# Side-chain replacements in a nanobody against an Enterococcus DUF960 protein

The target, a DUF960 domain-containing protein from Enterococcus: MAKEEKEMFQNKGQRYVTKGVMDSLPVEFQALCWNLIDQNVQKQLPLDYLQIFEFSTEKGNQKLVHRQEEPEERKEYLISPKLCLKSVSQKIWVIDSGEYQTMLLPEEY

The starting nanobody (VHH): QVQLQESGGGLVQAGGSLRLSCAASERIFRRYSMGWFRQAPGREREFLAQIQPFNDKTYYAESVKDRTTISRDNAKNTVYLEMNNLNADDTGIYFCAAGGLLRGRSVEDYDYWGQGTQVTVSS

In silico complex, binder last:
Amino acid sequence: MAKEEKEMFQNKGQRYVTKGVMDSLPVEFQALCWNLIDQNVQKQLPLDYLQIFEFSTEKGNQKLVHRQEEPEERKEYLISPKLCLKSVSQKIWVIDSGEYQTMLLPEEY
Amino acid sequence: QVQLQESGGGLVQAGGSLRLSCAASERIFRRYSMGWFRQAPGREREFLAQIQPFNDKTYYAESVKDRTTISRDNAKNTVYLEMNNLNADDTGIYFCAAGGLLRGRSVEDYDYWGQGTQVTVSS
């Protein structure tokens, strides 16, 4: 049972993207990740400090899985080619560490 | 080079309380979930409590949740375990541990371990 909790991603404070993400993920997909987090904040859904985004290609379609561990949530999306023509297979983390929100590759942590 | 160091163990009377401290390096303290485990003689290491990074959420094993508190002091990079109403079954070695961002509560999910501190509960 949790005794004291902070709500995550409530303060858009300072948002950063690592060089690894800038080099590997189109800006349109970066914006999509931020927007999905912001939509969940707007819906007042409980957010984990770690938001996980998994981009993959299935049969020529761009897929995205957005998930978190606690509370456990998982949503799948098919991304329209109208958003971006590039195909991406990449895992992305977004972390709210209090003062910052950082989008990074898992291996950069 | 010591990344986690427990203190506060010793002999405690039944019905009493234990108050343990774990000093952590700043890097570990700021990045990882911190947890407490214990190991009674002849038994496997048992999860007791966890405090998560950034959101300060806490988690307790069902067997101890009603008498146990995990907390931390960010200025001292220190995590605390307080457990009340001790009995003989609480005797064992108590370990501080630090895990990664993905949250497990099993021994295998923790990468950093202290050396442990002995707690002995007398009747």
């Amino acid at each position: 049972m949790a005794k004291e909790e902070k709500e995550m991603f409530q303060n858009k404070g300072q948002r950063y993207v690592t060089k690894g993400v800038m080099d590997s993920l189109p800006v349109e997909f970066q914006a999509l990740c931020w927007n999905l987090i912001d939509q969940n904040v707007q819906k007042q859904l409980p957010l984990d400090y770690l938001q996980i985004f998994e981009f993959s290609t299935e049969k020529g379609n761009q897929k995205l899985v957005h998930r978190q561990e606690e509370p456990e949530e998982r949503k799948e999306y098919l991304i329209s080619p109208k958003l971006c023509l590039k195909s991406v297979s990449q895992k992305i983390w977004v972390i709210d560490s209090g003062e910052y929100q950082t989008m990074l590759l898992p291996e950069e942590y | 080079q010591v990344q986690l160091q427990e203190s506060g163990g010793g002999l405690v009377q039944a019905g009493g309380s234990l108050r343990l401290s774990c000093a952590a390096s700043e890097r570990i303290f700021r990045r990882y979930s911190m947890g407490w485990f214990r190991q009674a003689p002849g038994r496997e290491r048992e999860f007791l409590a966890q405090i998560q990074p950034f959101n300060d959420k806490t988690y307790y094993a069902e067997s101890v949740k009603d008498r146990t508190t995990i907390s931390r002091d960010n200025a001292k990079n220190t995590v605390y375990l307080e457990m009340n109403n001790l009995n003989a079954d609480d005797t064992g070695i108590y370990f501080c541990a630090a895990g990664g961002l993905l949250r497990g509560r099993s021994v295998e999910d923790y990468d950093y371990w202290g050396q442990g501190t002995q707690v002995t509960v007398s009747s």

The starting site centred on target Tyr49, which met both CDR2 and CDR3. Beside it lay a hydrophobic patch formed by the target's Trp93, Ile95 and Tyr109, and acidic loop residues Asp48, Glu69 and Glu70. Numbering is sequential along each chain and follows no antibody scheme.

All structures and binding effects described here were computed, not measured. Each mutant was compared with the parent, the best design up to that point. Replaced residues always belong to the nanobody, and the partners they touch belong to the target.

## p.Asp56Ser and p.Arg103Asn

Asp56 in CDR2 only grazed target Lys6, whereas Arg103 in CDR3 formed salt bridges with Asp48 and Glu70, lay against Tyr49 and made a backbone hydrogen bond with Glu69. The predicted effect was strongly negative, and no reliable pose emerged. Losing a positive charge among acidic residues is a plausible cause, though the serine may also have mattered.

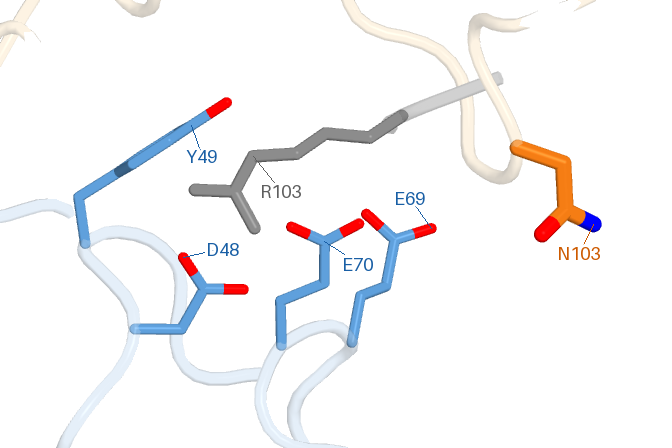
Replacement p.Arg103Asn overlaid on the parent's pose, with the old side chain gray, the new one orange and target Asp48, Tyr49, Glu69 and Glu70 blue. These views use one predicted model apiece and draw its polar contacts as dashes; the text follows the consensus of the predictions, so the two can differ.

## p.Asp56Lys

This replacement reversed the charge of Asp56, at the fringe of the site by target Lys6. Its predicted effect was very negative, leaving the binding mode uncertain. So light a contact explains little; repulsion from Lys6 or a disturbed CDR2 turn are possibilities.

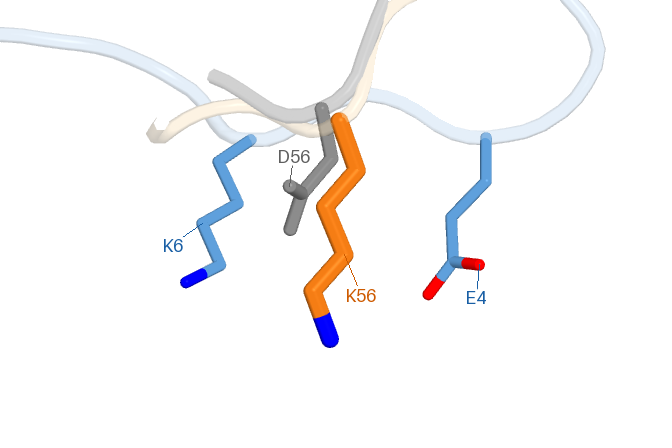
Replacement p.Asp56Lys overlaid on the parent's pose, near target Glu4 and Lys6.

## p.Phe54Val

Phe54 in CDR2 rested against target Tyr49, Ile95 and Ser97. Valine had a large negative predicted effect and gave no dependable complex. Although hydrophobic, it was probably too short to cover the same surface as a ring.

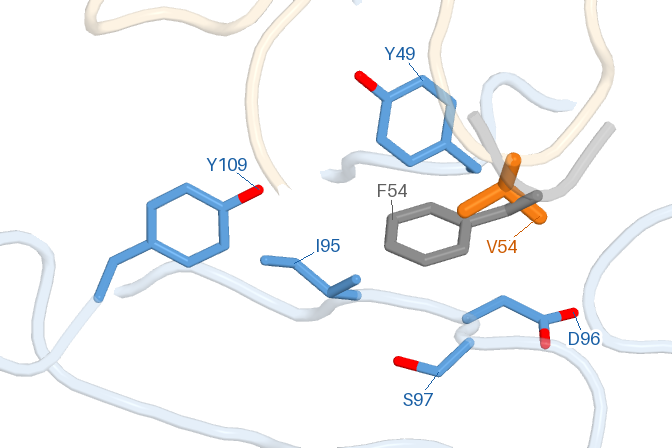
Replacement p.Phe54Val with target Tyr49, Ile95, Ser97 and Tyr109.

## p.Lys57Arg, p.Leu101Ile and p.Leu102Phe

Lys57 in CDR2 touched target Glu5. In CDR3, Leu101 made a backbone hydrogen bond with Tyr49 and nestled among Tyr49, Trp93, Ile95 and Tyr109, while Leu102 reached only Glu69. The predicted effect was positive, and this mutant became the parent.

Arg57 added a salt bridge with Glu5, Ile101 kept the old contacts and added Leu50, and Phe102 extended to Leu50 and Trp93. The nanobody's Arg103 also gained packing and a salt bridge with Glu69. Fuller hydrophobic coverage and better charge pairing may both have helped, but no one replacement can be credited.

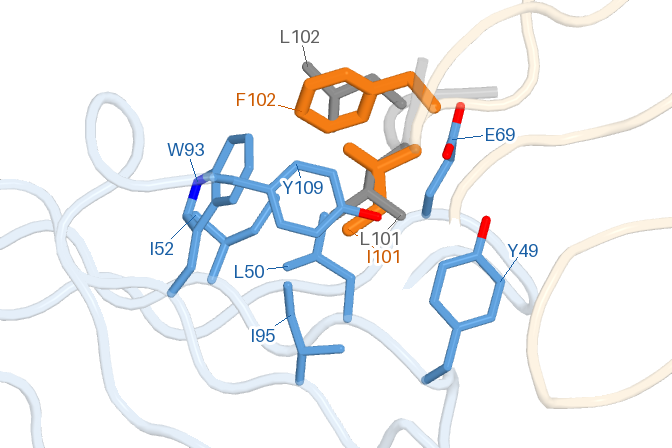
Replacements p.Leu101Ile and p.Leu102Phe with target Tyr49, Leu50, Glu69, Trp93 and Ile95.

## p.Gln52Thr, p.Phe54Tyr and p.Asp111Glu

Gln52 in CDR2 hydrogen-bonded to target Glu70, Phe54 covered Tyr49, Ile95 and Ser97, and Asp111 in CDR3 had no lasting contact. Together the replacements had a sharply negative predicted effect, with no trustworthy pose. The shorter threonine may have lost the bond to Glu70, but the three changes could not be separated.

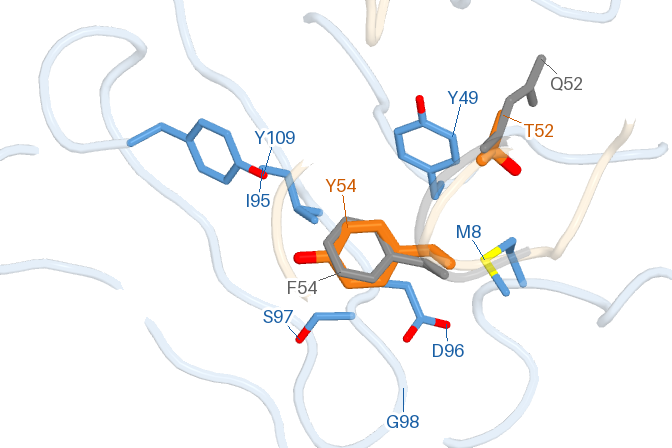
Replacements p.Phe54Tyr and p.Gln52Thr overlaid on the parent's pose, near target Tyr49, Ile95 and Tyr109.

## p.Ser33Thr, p.Arg57Tyr and p.Phe102Tyr

Ser33 in CDR1 brushed target Tyr49, Arg57 paired with Glu5, and Phe102 lay on Leu50, Glu69 and Trp93. The predicted effect was heavily negative, and the nanobody could not be placed with confidence. Possible costs included a lost salt bridge and a polar hydroxyl facing a largely hydrophobic patch.

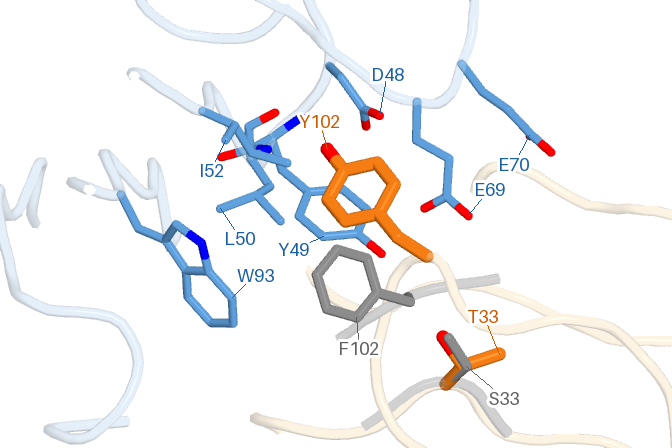
Replacements p.Phe102Tyr and p.Ser33Thr overlaid on the parent's pose, near target Tyr49, Leu50, Glu69 and Trp93.

## p.Gln52Thr and p.Phe54Tyr

This mutant altered Gln52, the partner of target Glu70, and Phe54, the ring over Tyr49, Ile95 and Ser97. A strongly negative predicted effect followed, without a settled pose. The earlier loss therefore did not require p.Asp111Glu; the CDR2 pair sufficed in this parent.

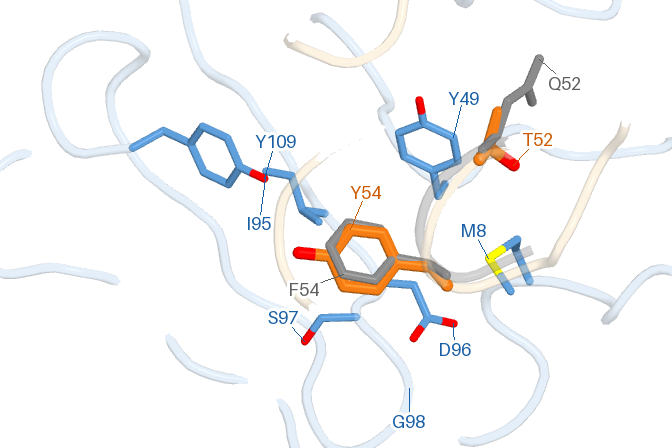
Replacements p.Phe54Tyr and p.Gln52Thr overlaid on the parent's pose, beside target Tyr49, Ile95 and Ser97.

## p.Arg57Lys, p.Phe102Leu and p.Arg105Tyr

Arg57 and CDR3's Arg105 formed salt bridges with target Glu5 and Glu70 respectively, and Phe102 contacted Leu50, Glu69 and Trp93. The predicted effect proved very negative, with no credible complex. Restoring two starting residues may have undone earlier gains, while tyrosine removed a charge facing the acidic loop.

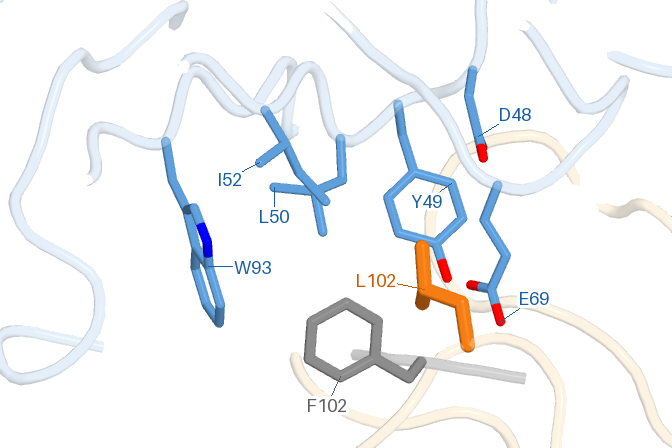
Replacement p.Phe102Leu overlaid on the parent's pose, near target Leu50, Glu69 and Trp93.

## p.Arg31Val, p.Phe54Asn and p.Arg103Pro

Arg31 in CDR1 held target Tyr109 through packing and a backbone hydrogen bond. Phe54 sat on Tyr49, Ile95 and Ser97, and Arg103 bridged Asp48, Glu69 and Glu70. For this trio the predicted effect was severely negative, and the pose was unresolved. All three loops lost a large contacting side chain, and proline also lacks a backbone NH, so several causes were plausible.

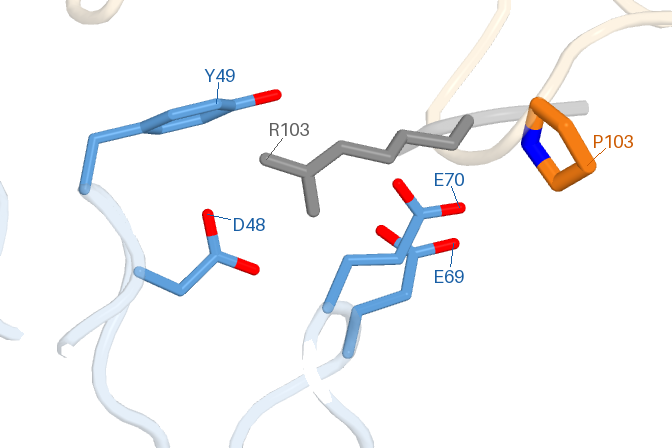
Replacement p.Arg103Pro overlaid on the parent's pose, near target Asp48, Glu69 and Glu70.

## p.Asn55Tyr and p.Arg105Tyr

Asn55 in CDR2 fitted against target Met8 and Tyr49, its backbone bonded to that of Lys6, while Arg105 paired with Glu70. The two tyrosines had a large negative predicted effect and yielded no firm pose. Crowding at position 55, the missing charge at 105, or both could account for it.

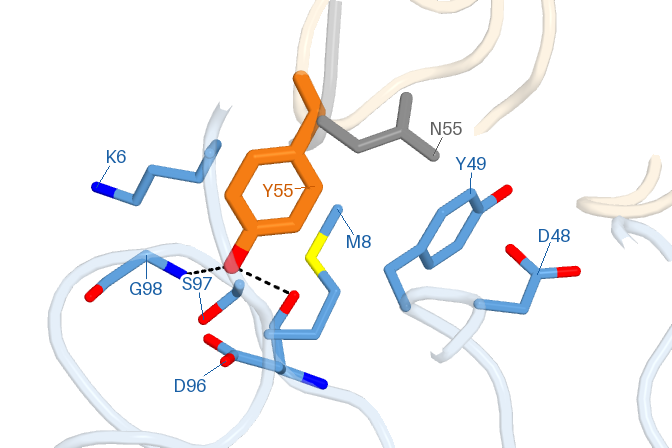
Replacement p.Asn55Tyr with target Lys6, Met8, Asp48 and Tyr49.

## p.Pro53Gly, p.Phe54Val and p.Phe102Asn

Pro53 in CDR2 leaned on target Tyr49, Phe54 on Tyr49, Ile95 and Ser97, and Phe102 on Leu50, Glu69 and Trp93. Here the predicted effect was strongly negative, with no reliable placement. Each replacement removed nonpolar surface, and valine at 54 had already been enough to disrupt the starting design's modelled complex.

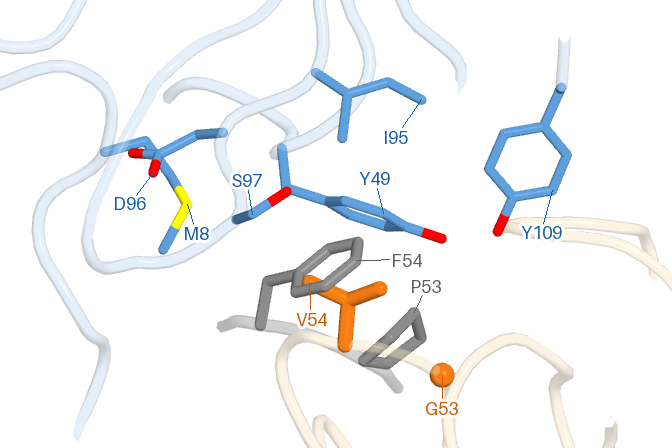
Replacements p.Phe54Val and p.Pro53Gly with target Met8, Tyr49, Ile95 and Ser97.

## p.Gln52Thr

Only Gln52, hydrogen-bonded to target Glu70, was changed. The predicted effect was very negative, and the binding mode became uncertain. This parent apparently depended on glutamine's reach, so threonine alone could explain the losses in the mutants that also carried Tyr54.

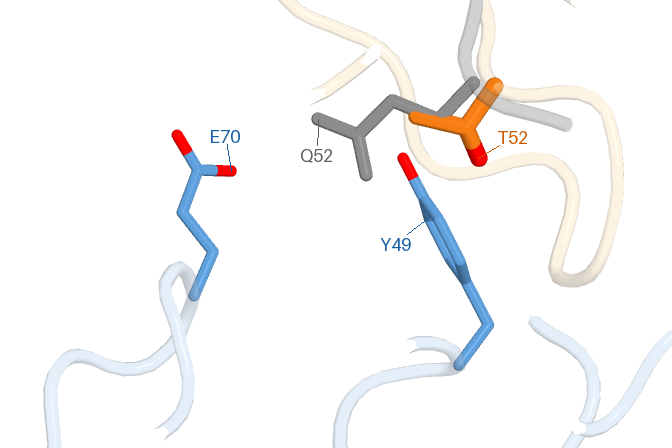
Replacement p.Gln52Thr overlaid on the parent's pose, near target Tyr49 and Glu70.

## p.Tyr32Arg and p.Phe54Tyr

Tyr32 in CDR1 made no persistent contact, and Phe54 lay across target Tyr49, Ile95 and Ser97. The pair had a strongly positive predicted effect, and both replacements were carried forward.

Tyr54 preserved the ring's packing and added a hydrogen bond to Tyr109, a likely benefit of its hydroxyl. Arg32 still had no steady partner, but an indirect contribution, through loop shape or attraction to an acidic target, could not be excluded.

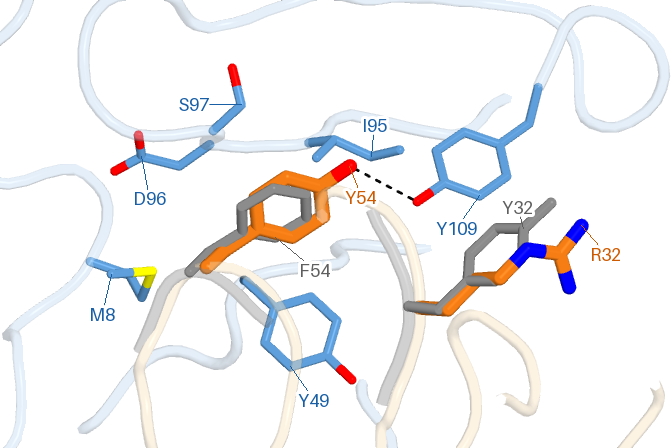
Replacements p.Phe54Tyr and p.Tyr32Arg with target Tyr49, Ile95, Ser97 and Tyr109.

## p.Ile51Arg and p.Ile101Val

Ile51 in CDR2 had no stable contact, whereas Ile101 touched target Tyr49, Leu50, Trp93, Ile95 and Tyr109. The predicted effect was negative. Valine, one carbon shorter, lost Ile95 but kept the other contacts, suggesting a less well filled pocket. Arg51 found no partner and may have disturbed the nanobody itself.

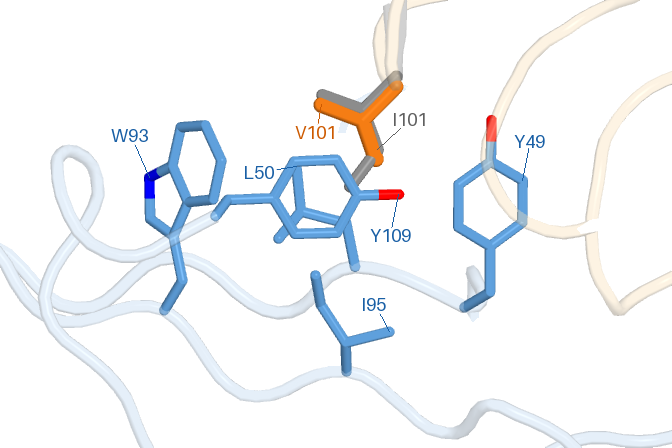
Replacement p.Ile101Val with target Tyr49, Leu50, Trp93, Ile95 and Tyr109.

## p.Tyr54Asn

Tyr54 combined packing on target Tyr49, Ile95 and Ser97 with a hydrogen bond to Tyr109. With asparagine, the predicted effect was sharply negative and no convincing pose remained. Alongside the valine result, this suggested that neither polarity nor hydrophobicity sufficed without a large ring.

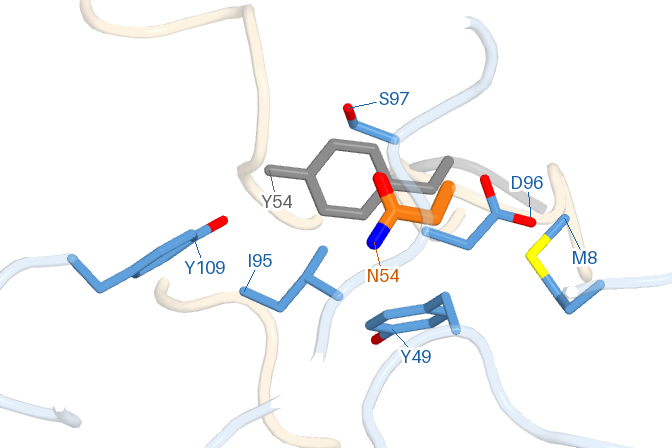
Replacement p.Tyr54Asn overlaid on the parent's pose, near target Tyr49, Ile95, Ser97 and Tyr109.

## p.Asp56Pro

Asp56 still only skimmed target Lys6. Proline's predicted effect was negative. It made no steady contact, and although the nanobody's Tyr54 gained packing on Tyr109, its Arg103 lost the Asp48 salt bridge and its packing on Tyr49 and Glu69. A constrained CDR2 backbone may have shifted how the whole nanobody sat.

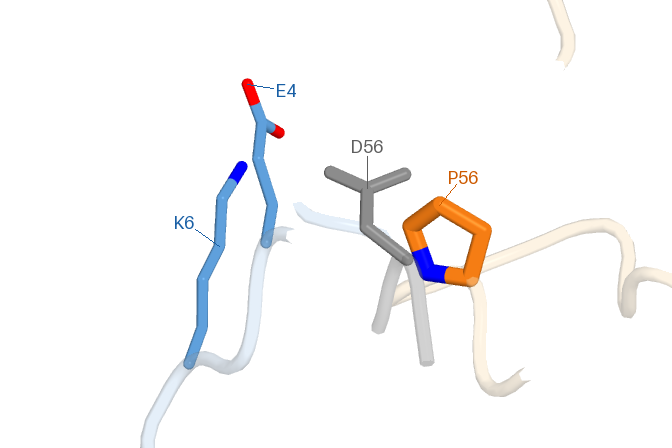
Replacement p.Asp56Pro with target Glu4 and Lys6.

## p.Gln52Thr

In the current parent, Gln52 no longer bonded to target Glu70 and only just reached Tyr49. The predicted effect was positive, making this mutant the new parent.

Thr52 packed against Tyr49. With Arg32 and Tyr54 present, there was apparently no glutamine hydrogen bond left to lose, and a compact branched side chain fitted better. The same replacement can thus have opposite effects in different parents.

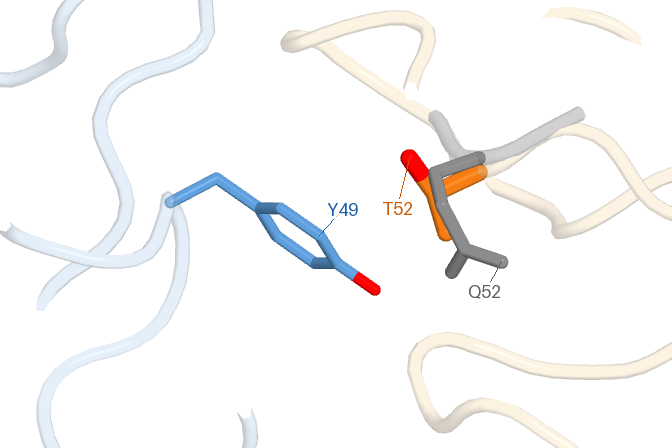
Replacement p.Gln52Thr with target Tyr49.

## p.Tyr54Phe, p.Asp56Gly and p.Phe102Leu

Besides its packing, Tyr54 hydrogen-bonded to target Tyr109 and, through the backbone, to Lys6. Asp56 had no steady partner, and Phe102 covered target Leu50, Ile52, Glu69 and Trp93. The predicted effect was strongly negative.

Phe54 kept the packing but neither bond, and Leu102 retained only Glu69. Gly56 grazed Glu4, and the nanobody's Asn55 gained a hydrogen bond to Asp48. These small additions probably could not offset the lost bonds and hydrophobic coverage.

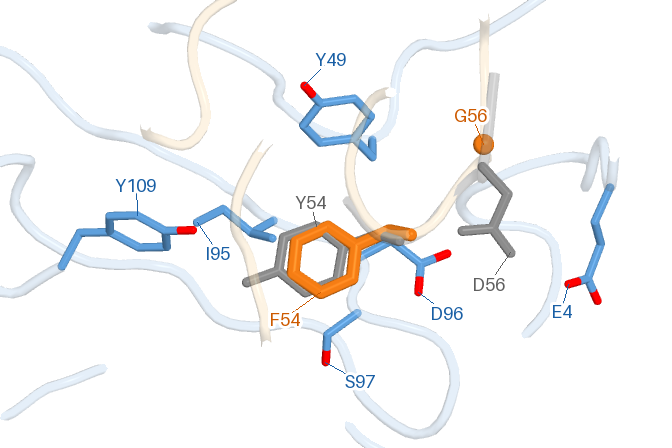
Replacements p.Tyr54Phe and p.Asp56Gly with target Glu4, Tyr49, Ile95 and Tyr109.

## The resulting design

The best design overall carried p.Tyr32Arg, p.Gln52Thr, p.Phe54Tyr, p.Lys57Arg, p.Leu101Ile and p.Leu102Phe. It was predicted to bind far better than the start, with a confidently modelled interface.

Its sequence: QVQLQESGGGLVQAGGSLRLSCAASERIFRRRSMGWFRQAPGREREFLAQITPYNDRTYYAESVKDRTTISRDNAKNTVYLEMNNLNADDTGIYFCAAGGIFRGRSVEDYDYWGQGTQVTVSS

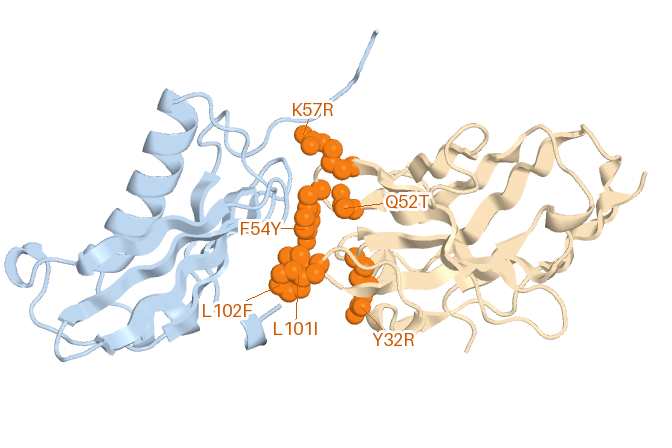
The final complex, with the target pale blue, the nanobody pale orange and side chains that differ from the start as orange spheres.

## What this target wants from a binder

The predictions favored enclosing target Tyr49 with the nanobody's Thr52, Pro53, Tyr54, Asn55, Ile101 and Arg103. Position 54 needed an aromatic ring, preferably with a hydroxyl that could reach target Tyr109, which the nanobody's Arg31 also held. Threonine suited position 52 only once glutamine's bond to target Glu70 was gone.

In CDR3, the favored designs had an aliphatic residue at 101 long enough to reach target Ile95, phenylalanine at 102 over target Leu50, Ile52 and Trp93, and arginine at 103 facing the acidic Asp48, Glu69 and Glu70. These preferences came from combined replacements and are less certain individually.

The predictions argued against small side chains at 54, lysine or proline at 56 despite its scant contact, and combinations that shrank the residues at 101 or 102 or removed the positive charge at 103 or 105.